The surface this binder covers, on a DNA primase from the Terrabacteria group, spans a helix and neighboring strands, with exposed aromatic rings set among charged side chains. All structures and binding effects described here are computed, and none is measured.

Target sequence: MISQPRWVNHLDKRPINPRTGQAASSTNPATWGTYDAARERDPEHLGYVLGAGIGCIDLDHCLDEDGTPNEATVELLDFYAGSYVEASPSGRGLHIWGTSCERPGFRRTWKGQSVEFYSVGRYITVTGRVFRAGRLLPL

Starting minibinder, 69 residues: QEIEKIIKKIKEIIKEKLKEKAKERGVKIKWKKLEELLNSDIFDGIYLSRFLAQPERVLEFLIRKFSEP

Structure prediction before any mutation:
């Protein structure tokens, strides 16, 4: 993951080419860069372009003000036991990182919690705010 | 159509395997709650894909989550 040249920055939710500071595209590898380049440009606004075996489960607004996950989120974290989990930039969402073949994304609801999955054609923010230490395991 | 039939068959296999595991362990399955998951919006996106890759891990999760002594 870190060693892959799939890193971008972000500004106002738009991906930014870490080498040039111009717009990046989640489908154009020429606009991506290394982890080190993205950190040098803006370490507080990192993103990773999903693909080539890496995917993400995105749980939006799954934590309360105290950082406590709701019931549906606890179930999903348990299902993905051992998987690396970060808090989103807002501190109210979670990103469950893991491995996946490239397949269509989805957006579903489980017990009132939005559950999204992506494995290609999208970047996901990387905050470094570890919610749960873990590995990249199959999603 | 053929995909839906395959998914339905996989759901039946899951239920059969869980019945066997429950008998071996002397526990009962909360079938109503399990059916809610199997028929839920997220089943084919979350649980089905993992079951195809790691069937025993999913079965162990389901028995733990949906069983009672």
């Amino acid at each position: 993951m870190i060693s892959q040249p799939r890193w971008v920055n972000h500004l106002d939710k738009r991906p930014i080419n870490p080498r040039t500071g111009q717009a990046a595209s989640s489908t154009n590898p020429a606009t991506w860069g290394t982890y080190d380049a993205a950190r040098e440009r803006d370490p507080e606004h990192l993103g990773y372009v999903l693909g080539a075996g890496i995917g993400c489960i995105d749980l939006d607004h799954c934590l309360d003000e105290d950082g406590t996950p709701n019931e549906a989120t606890v179930e999903l974290l348990d299902f993905y036991a051992g998987s690396y989990v970060e808090a989103s930039p807002s501190g109210r969402g979670l990103h469950i990182w893991g491995t996946s073949c490239e397949r269509p994304g989805f957006r579903r609801t489980w017990k009132g919690q939005s559950v999204e999955f992506y494995s290609v054609g999208r970047y996901i923010t990387v905050t470094g705010r570890v919610f749960r230490a873990g590995r990249l395991l199959p999603l | 159509q053929e995909i839906e039939k395959i998914i339905k068959k996989i759901k039946e296999i899951i239920k059969e395997k869980l019945k066997e595991k429950a008998k071996e362990r002397g526990v009962k399955i909360k079938w109503k709650k399990l059916e809610e998951l199997l028929n839920s919006d997220i089943f084919d996106g979350i649980y089905l894909s993992r079951f195809l890759a790691q069937p025993e891990r999913v079965l162990e999760f389901l028995i733990r989550k949906f069983s009672e002594p």

The target's helix presents Glu75, Asp78 and Phe79, while its strands present Phe106, Arg108 and Trp110. The binder meets them with helices 2, 3 and 4.

## Variant 1: Glu36 and Ala53

The swaps are p.Glu36Ile in helix 2, where the glutamate grazes target Trp110, and p.Ala53Lys in helix 3, where the alanine has no lasting target contact. Predicted binding is stronger, and this becomes the parent sequence, on which further swaps are made. Ile36 rests against Trp110, while Lys53 only brushes target Cys101. Nonpolar packing on the indole ring plausibly helps, though neither swap is tested alone.

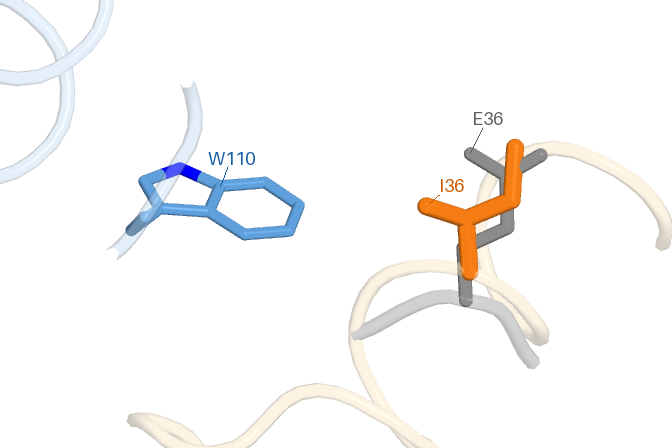
The p.Glu36Ile swap beside target Trp110, with the old side chain gray, the new one orange and the target blue. Throughout, dashed lines are the polar contacts of just the one model drawn; a bond that most other predictions lack is treated as absent in the text.

## Variant 2: Gly45 and Leu48

In helix 3, p.Gly45Asp accompanies p.Leu48Ile. Gly45 skims target Arg103 and Phe106, and Leu48 makes no consistent target contact. The pair comes out behind in the prediction and is dropped. Asp45 lies against Phe106 and forms a salt bridge with target Arg108, and new hydrogen bonds appear elsewhere. Possibly offsetting these gains, binder Ile36 leaves target Trp110 and binder Asp41 loses its backbone hydrogen bond to Arg108.

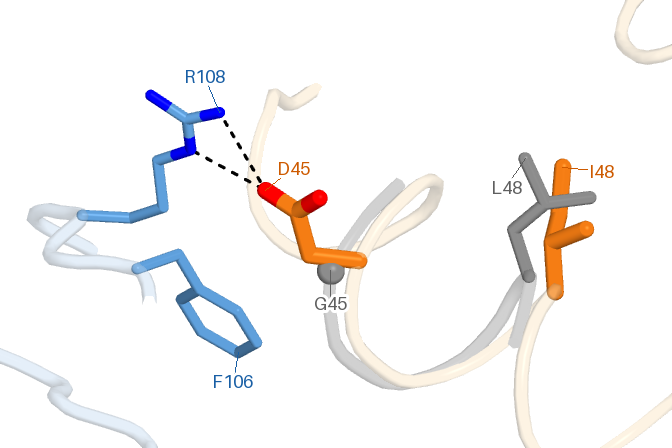
The p.Gly45Asp and p.Leu48Ile swaps with target Phe106 and Arg108.

## Variant 3: Gly45

Now p.Gly45Asp alone replaces the glycine near target Arg103 and Phe106. It is predicted to stabilize the complex greatly and joins the parent sequence. Asp45 again meets Phe106 and pairs with target Arg108, apparently supplying packing and a complementary charge that glycine cannot. Binder Arg57 gains hydrogen bonds to the target backbone at Phe79 and Ala81, although binder Arg64 loses its salt bridge to target Asp78. The comparison implicates p.Leu48Ile in the previous setback, perhaps because a beta-branched residue suits that helix less well.

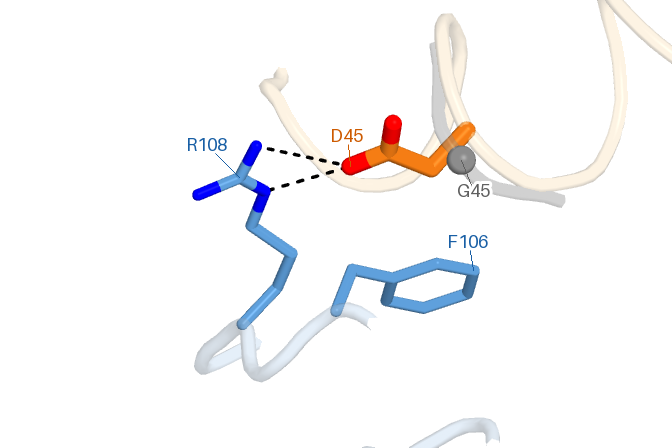
The p.Gly45Asp swap with target Phe106 and Arg108.

## Variant 4: Ser40

The swap p.Ser40Glu changes a loop serine that sits against target Trp110. Predicted binding is far weaker, so serine stays. The binder can no longer be placed reliably, leaving its contacts unknown. A long, charged side chain may fit poorly so near the ring.

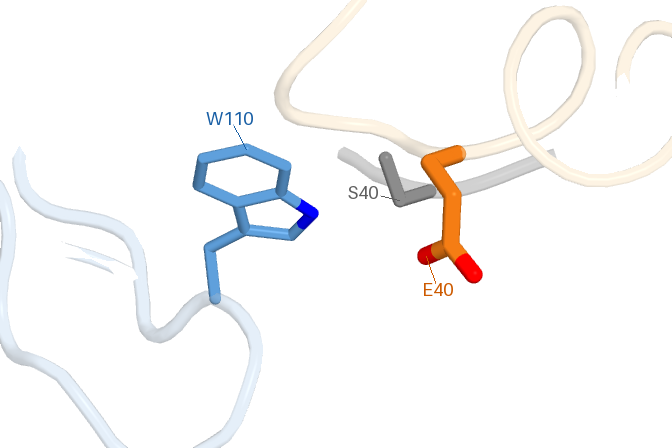
The p.Ser40Glu swap beside target Trp110.

## Variant 5: Glu16 and Lys65

Two charges are reversed: p.Glu16Lys in helix 1, off the interface, and p.Lys65Glu in helix 4, where the lysine forms a salt bridge with target Glu75. The predicted effect is negative, and neither is kept. Lys16 remains out of contact, while Glu65 faces the target's acidic Glu75 and Asp78, and binder Phe61 loses touch with Asp78. Repulsion is a likely cause, although the swaps are not separated.

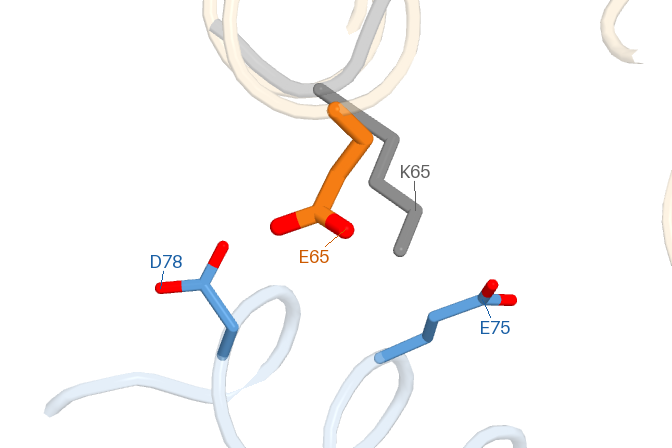
The p.Lys65Glu swap near target Glu75 and Asp78.

## Variant 6: Leu37 and Asp45

Here p.Leu37Ala shortens a helix 2 residue lying on target Trp110, and p.Asp45Leu replaces the partner of target Phe106 and Arg108. The variant is predicted to bind much worse and is discarded. No dependable binding arrangement emerges. Lost ring coverage, the missing salt bridge or both could be responsible.

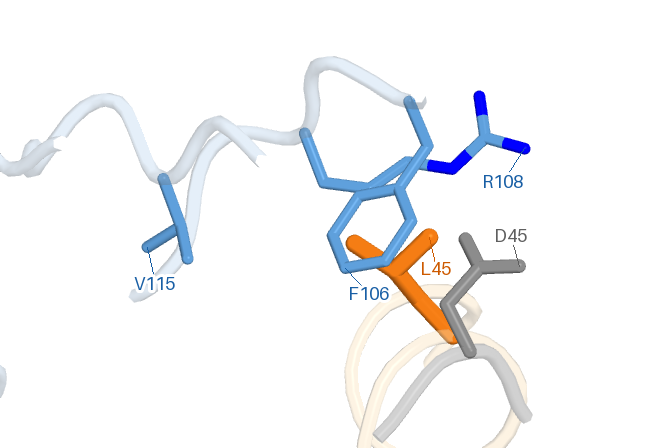
The p.Asp45Leu swap, overlaid on the parent's pose, with target Phe106, Arg108 and Val115.

## Variant 7: Gln54

The swap p.Gln54Glu adds a charge in the loop after helix 3, where the glutamine has no persistent target contact. It comes out ahead in the prediction and enters the parent sequence. Glu54 also stays clear of the target. Binder Arg50 shifts its hydrogen bond from the backbone of target Pro138 to that of Leu139, and binder Arg57 releases target Ala81. These contacts do not explain the gain.

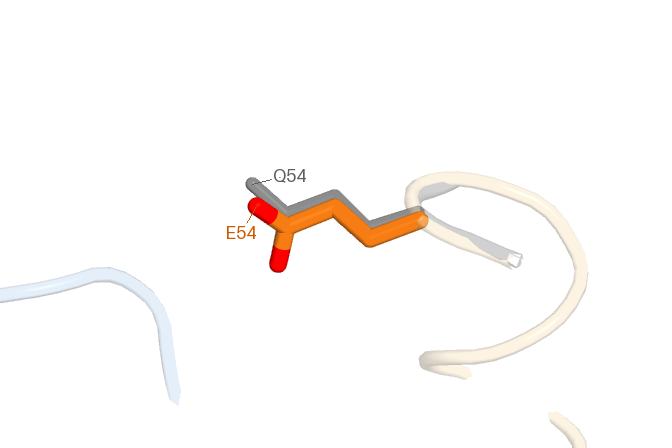
The p.Gln54Glu swap, with no target residue near enough to draw.

## Variant 8: Ser40 and Tyr47

This variant combines p.Ser40Tyr, at the loop position against target Trp110, with p.Tyr47His, at a helix 3 position against target Phe79. It is predicted to destabilize the complex severely and is set aside. With no trustworthy placement, the cause is uncertain: tyrosine may crowd the loop, or the smaller, more polar histidine may cover Phe79 poorly.

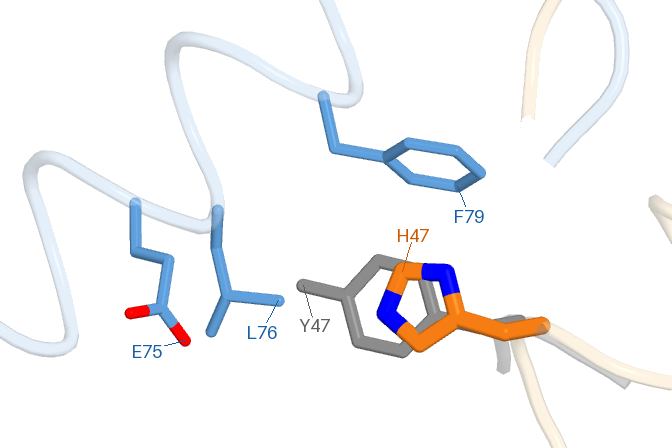
The p.Tyr47His swap, overlaid on the parent's pose, with target Glu75, Leu76 and Phe79.

## Variant 9: Asp41 and Ile46

Two helix 3 residues grow through p.Asp41Glu and p.Ile46Phe. Asp41 leans on target Arg108, and Ile46 touches target Phe79 and Phe106. Predicted binding is much weaker, and the parent sequence stands. Glu41 forms a salt bridge with Arg108, while Phe46 keeps Phe106 and reaches target Ile57, Val115 and Phe117 but leaves Phe79. Added contacts need not mean a better fit. The ring may be too bulky, though either swap could be at fault.

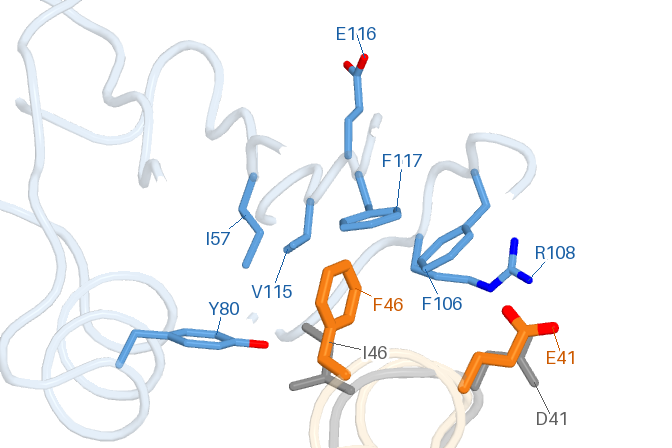
The p.Ile46Phe and p.Asp41Glu swaps among target residues including Ile57, Phe106, Arg108, Val115 and Phe117.

## Variant 10: Ile46

With p.Ile46Val, the side chain between target Phe79 and Phe106 loses one carbon. The variant comes out far behind in the prediction, so isoleucine remains. Valine still touches both rings, plus target Tyr80, so the contacts offer no clear explanation. It may fill the space less snugly.

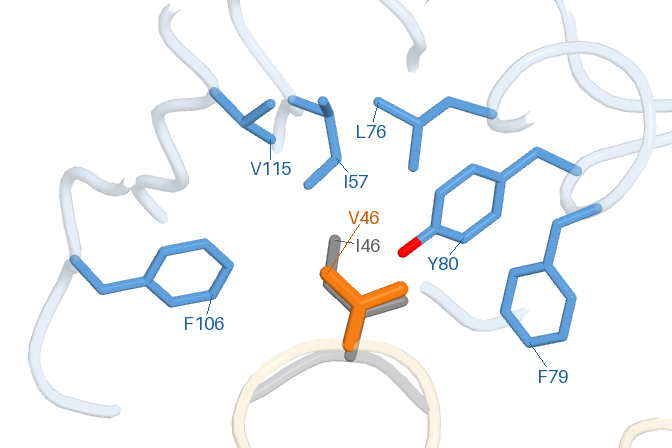
The p.Ile46Val swap among target residues including Phe79, Tyr80 and Phe106.

## Variant 11: Arg57 to glutamine

In helix 4, p.Arg57Gln replaces an arginine that lies on target Phe79 and hydrogen-bonds to its backbone. The predicted effect is strongly negative, and the swap is rejected. Gln57 has no stable target contact, and binder Arg50 loses its bond to target Leu139. The shorter, neutral side chain probably cannot span the gap.

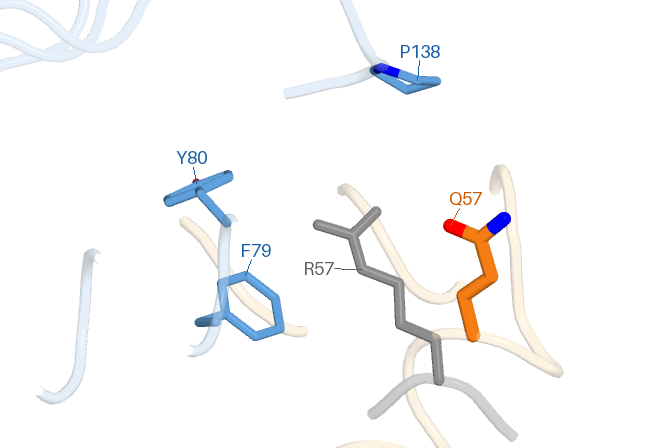
The p.Arg57Gln swap with target Phe79, Tyr80 and Pro138.

## Variant 12: Arg57 to lysine

The swap p.Arg57Lys exchanges the same partner of target Phe79 for another basic residue. It is predicted to bind worse, so arginine is retained. Lysine preserves both the packing and the backbone hydrogen bond, which may explain why it costs less than glutamine. Arginine's flat guanidinium group may still offer better geometry.

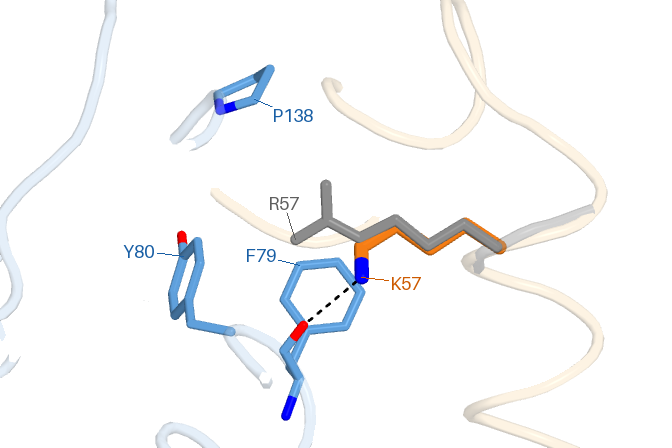
The p.Arg57Lys swap with target Phe79, Tyr80 and Pro138.

## Variant 13: Asp41

Next, p.Asp41Thr removes a negative charge that rests against target Arg108. Predicted binding is weaker, and aspartate stays. Thr41 still touches Arg108, so the cost may lie in reduced electrostatic attraction or a poorer start to helix 3.

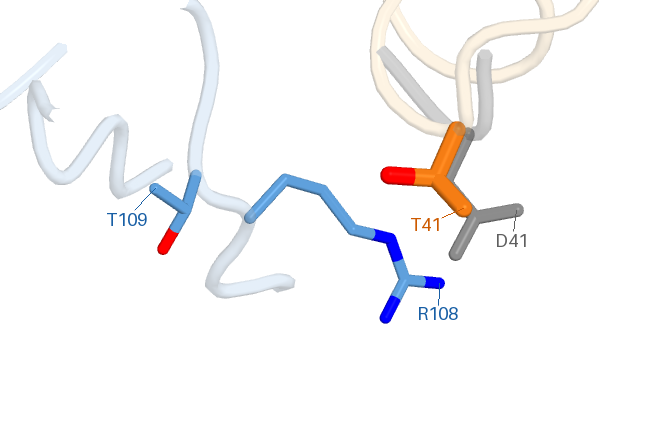
The p.Asp41Thr swap beside target Arg108 and Thr109.

## Variant 14: Ile42 and Arg57

Here p.Ile42Met alters a helix 3 contact with target Trp110 and Val115, while p.Arg57Ile replaces the arginine bonded to target Phe79. Together they are predicted to destabilize the complex greatly, and both are dropped. The binder's position is unresolved. An isoleucine side chain cannot donate the hydrogen bond, which fits the other results at position 57, but methionine may contribute too.

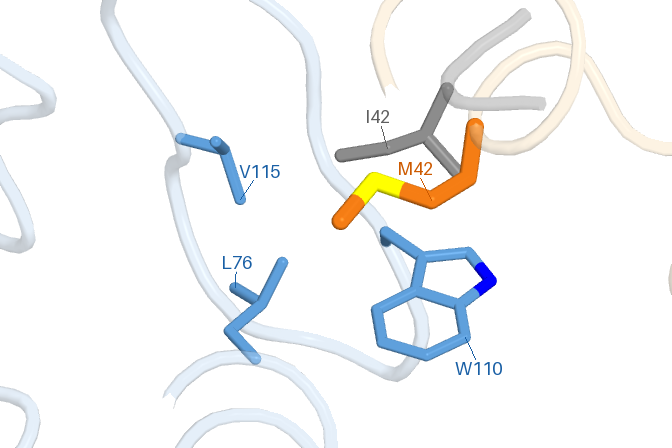
The p.Ile42Met swap with target Leu76, Trp110 and Val115.

## Variant 15: Arg50 and Phe61

The swaps are p.Arg50Leu in helix 3 and p.Phe61Met in helix 4. Both original residues touch target Phe79; Arg50 also bonds to the backbone of target Leu139, and Phe61 meets target Asp78. The pair falls far behind in the prediction and is not kept. No reliable model of the complex results. Losing either the hydrogen bond donor or the aromatic packing could account for this.

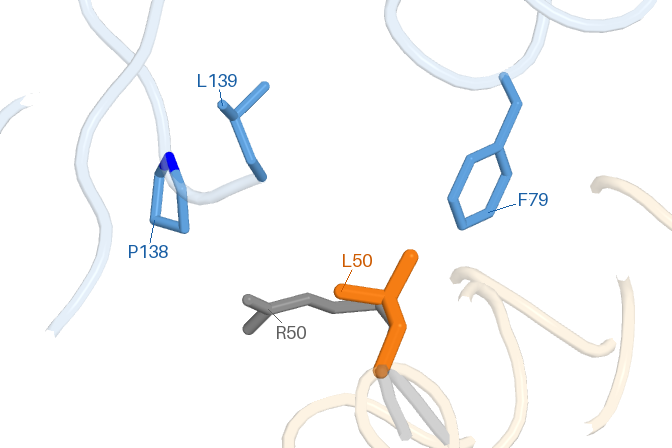
The p.Arg50Leu swap, overlaid on the parent's pose, with target Phe79, Pro138 and Leu139.

## Variant 16: Tyr47

The swap p.Tyr47Phe removes the hydroxyl from a ring lying against target Phe79. The variant is predicted to bind far worse, so tyrosine remains. The binder has no well-defined placement. The hydroxyl seems to matter, although the parent's contacts do not show why.

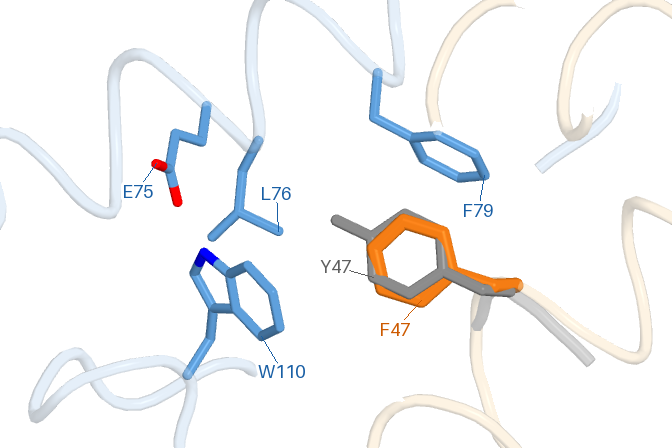
The p.Tyr47Phe swap with target Glu75, Leu76, Phe79 and Trp110.

## Variant 17: Ile42

With p.Ile42Tyr, an aromatic ring replaces the isoleucine touching target Trp110 and Val115. The predicted effect is sharply negative, leaving the parent sequence unchanged. The new contacts cannot be assigned with confidence, but tyrosine may be too large or polar for this spot.

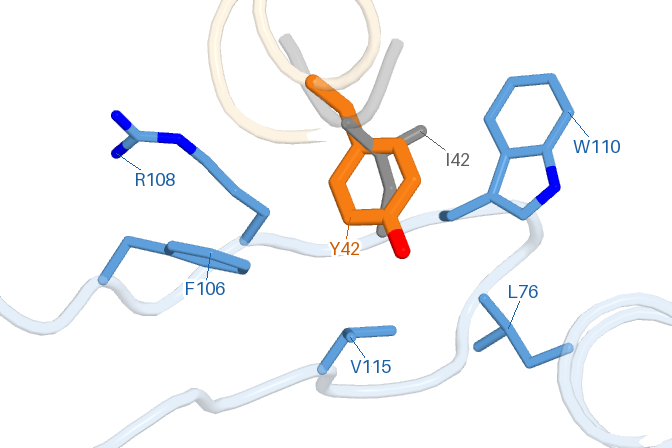
The p.Ile42Tyr swap, overlaid on the parent's pose, with target residues including Phe106, Trp110 and Val115.

## What the predictions favor

The best design is variant 7, which carries p.Glu36Ile, p.Gly45Asp, p.Ala53Lys and p.Gln54Glu and is predicted to bind far better than the starting sequence.

Final sequence: QEIEKIIKKIKEIIKEKLKEKAKERGVKIKWKKLEILLNSDIFDDIYLSRFLKEPERVLEFLIRKFSEP

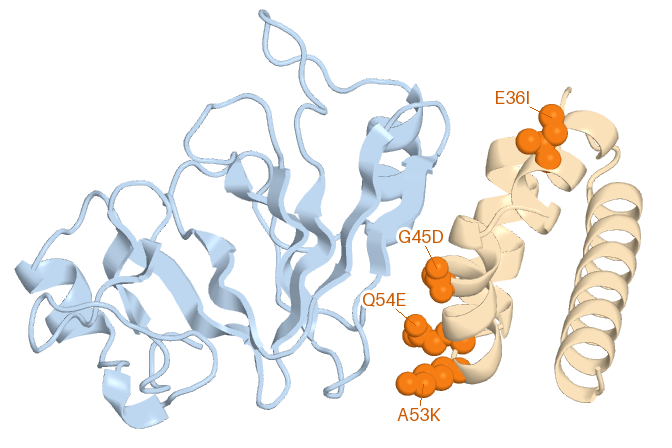
The final complex, with the target pale blue, the binder pale orange and side chains that differ from the start as orange spheres.

Around target Trp110, the predictions favor aliphatic side chains at binder positions 36, 37 and 42, with a small serine at 40. Beside target Arg108, they favor aspartates at binder positions 41 and 45, the latter giving the clearest single gain. Around target Phe79, they favor the binder's Ile46, Tyr47, Val58 and Phe61 for packing, with Arg50 and Arg57 reaching the target backbone. Binder Lys65 complements the target's acidic helix, and binder Glu54 is preferred without direct contact. Support for positions 36, 37, 50, 61 and 65 comes only from contacts and paired swaps, and position 58 is untested.

The predictions argue against acidic residues at binder positions 40 and 65, bulky rings at 42 and probably 46, isoleucine at 48, and shorter side chains at 57. Even conservative swaps near target Phe79 call for caution, since removing one carbon from binder Ile46 or the hydroxyl from binder Tyr47 greatly weakens predicted binding.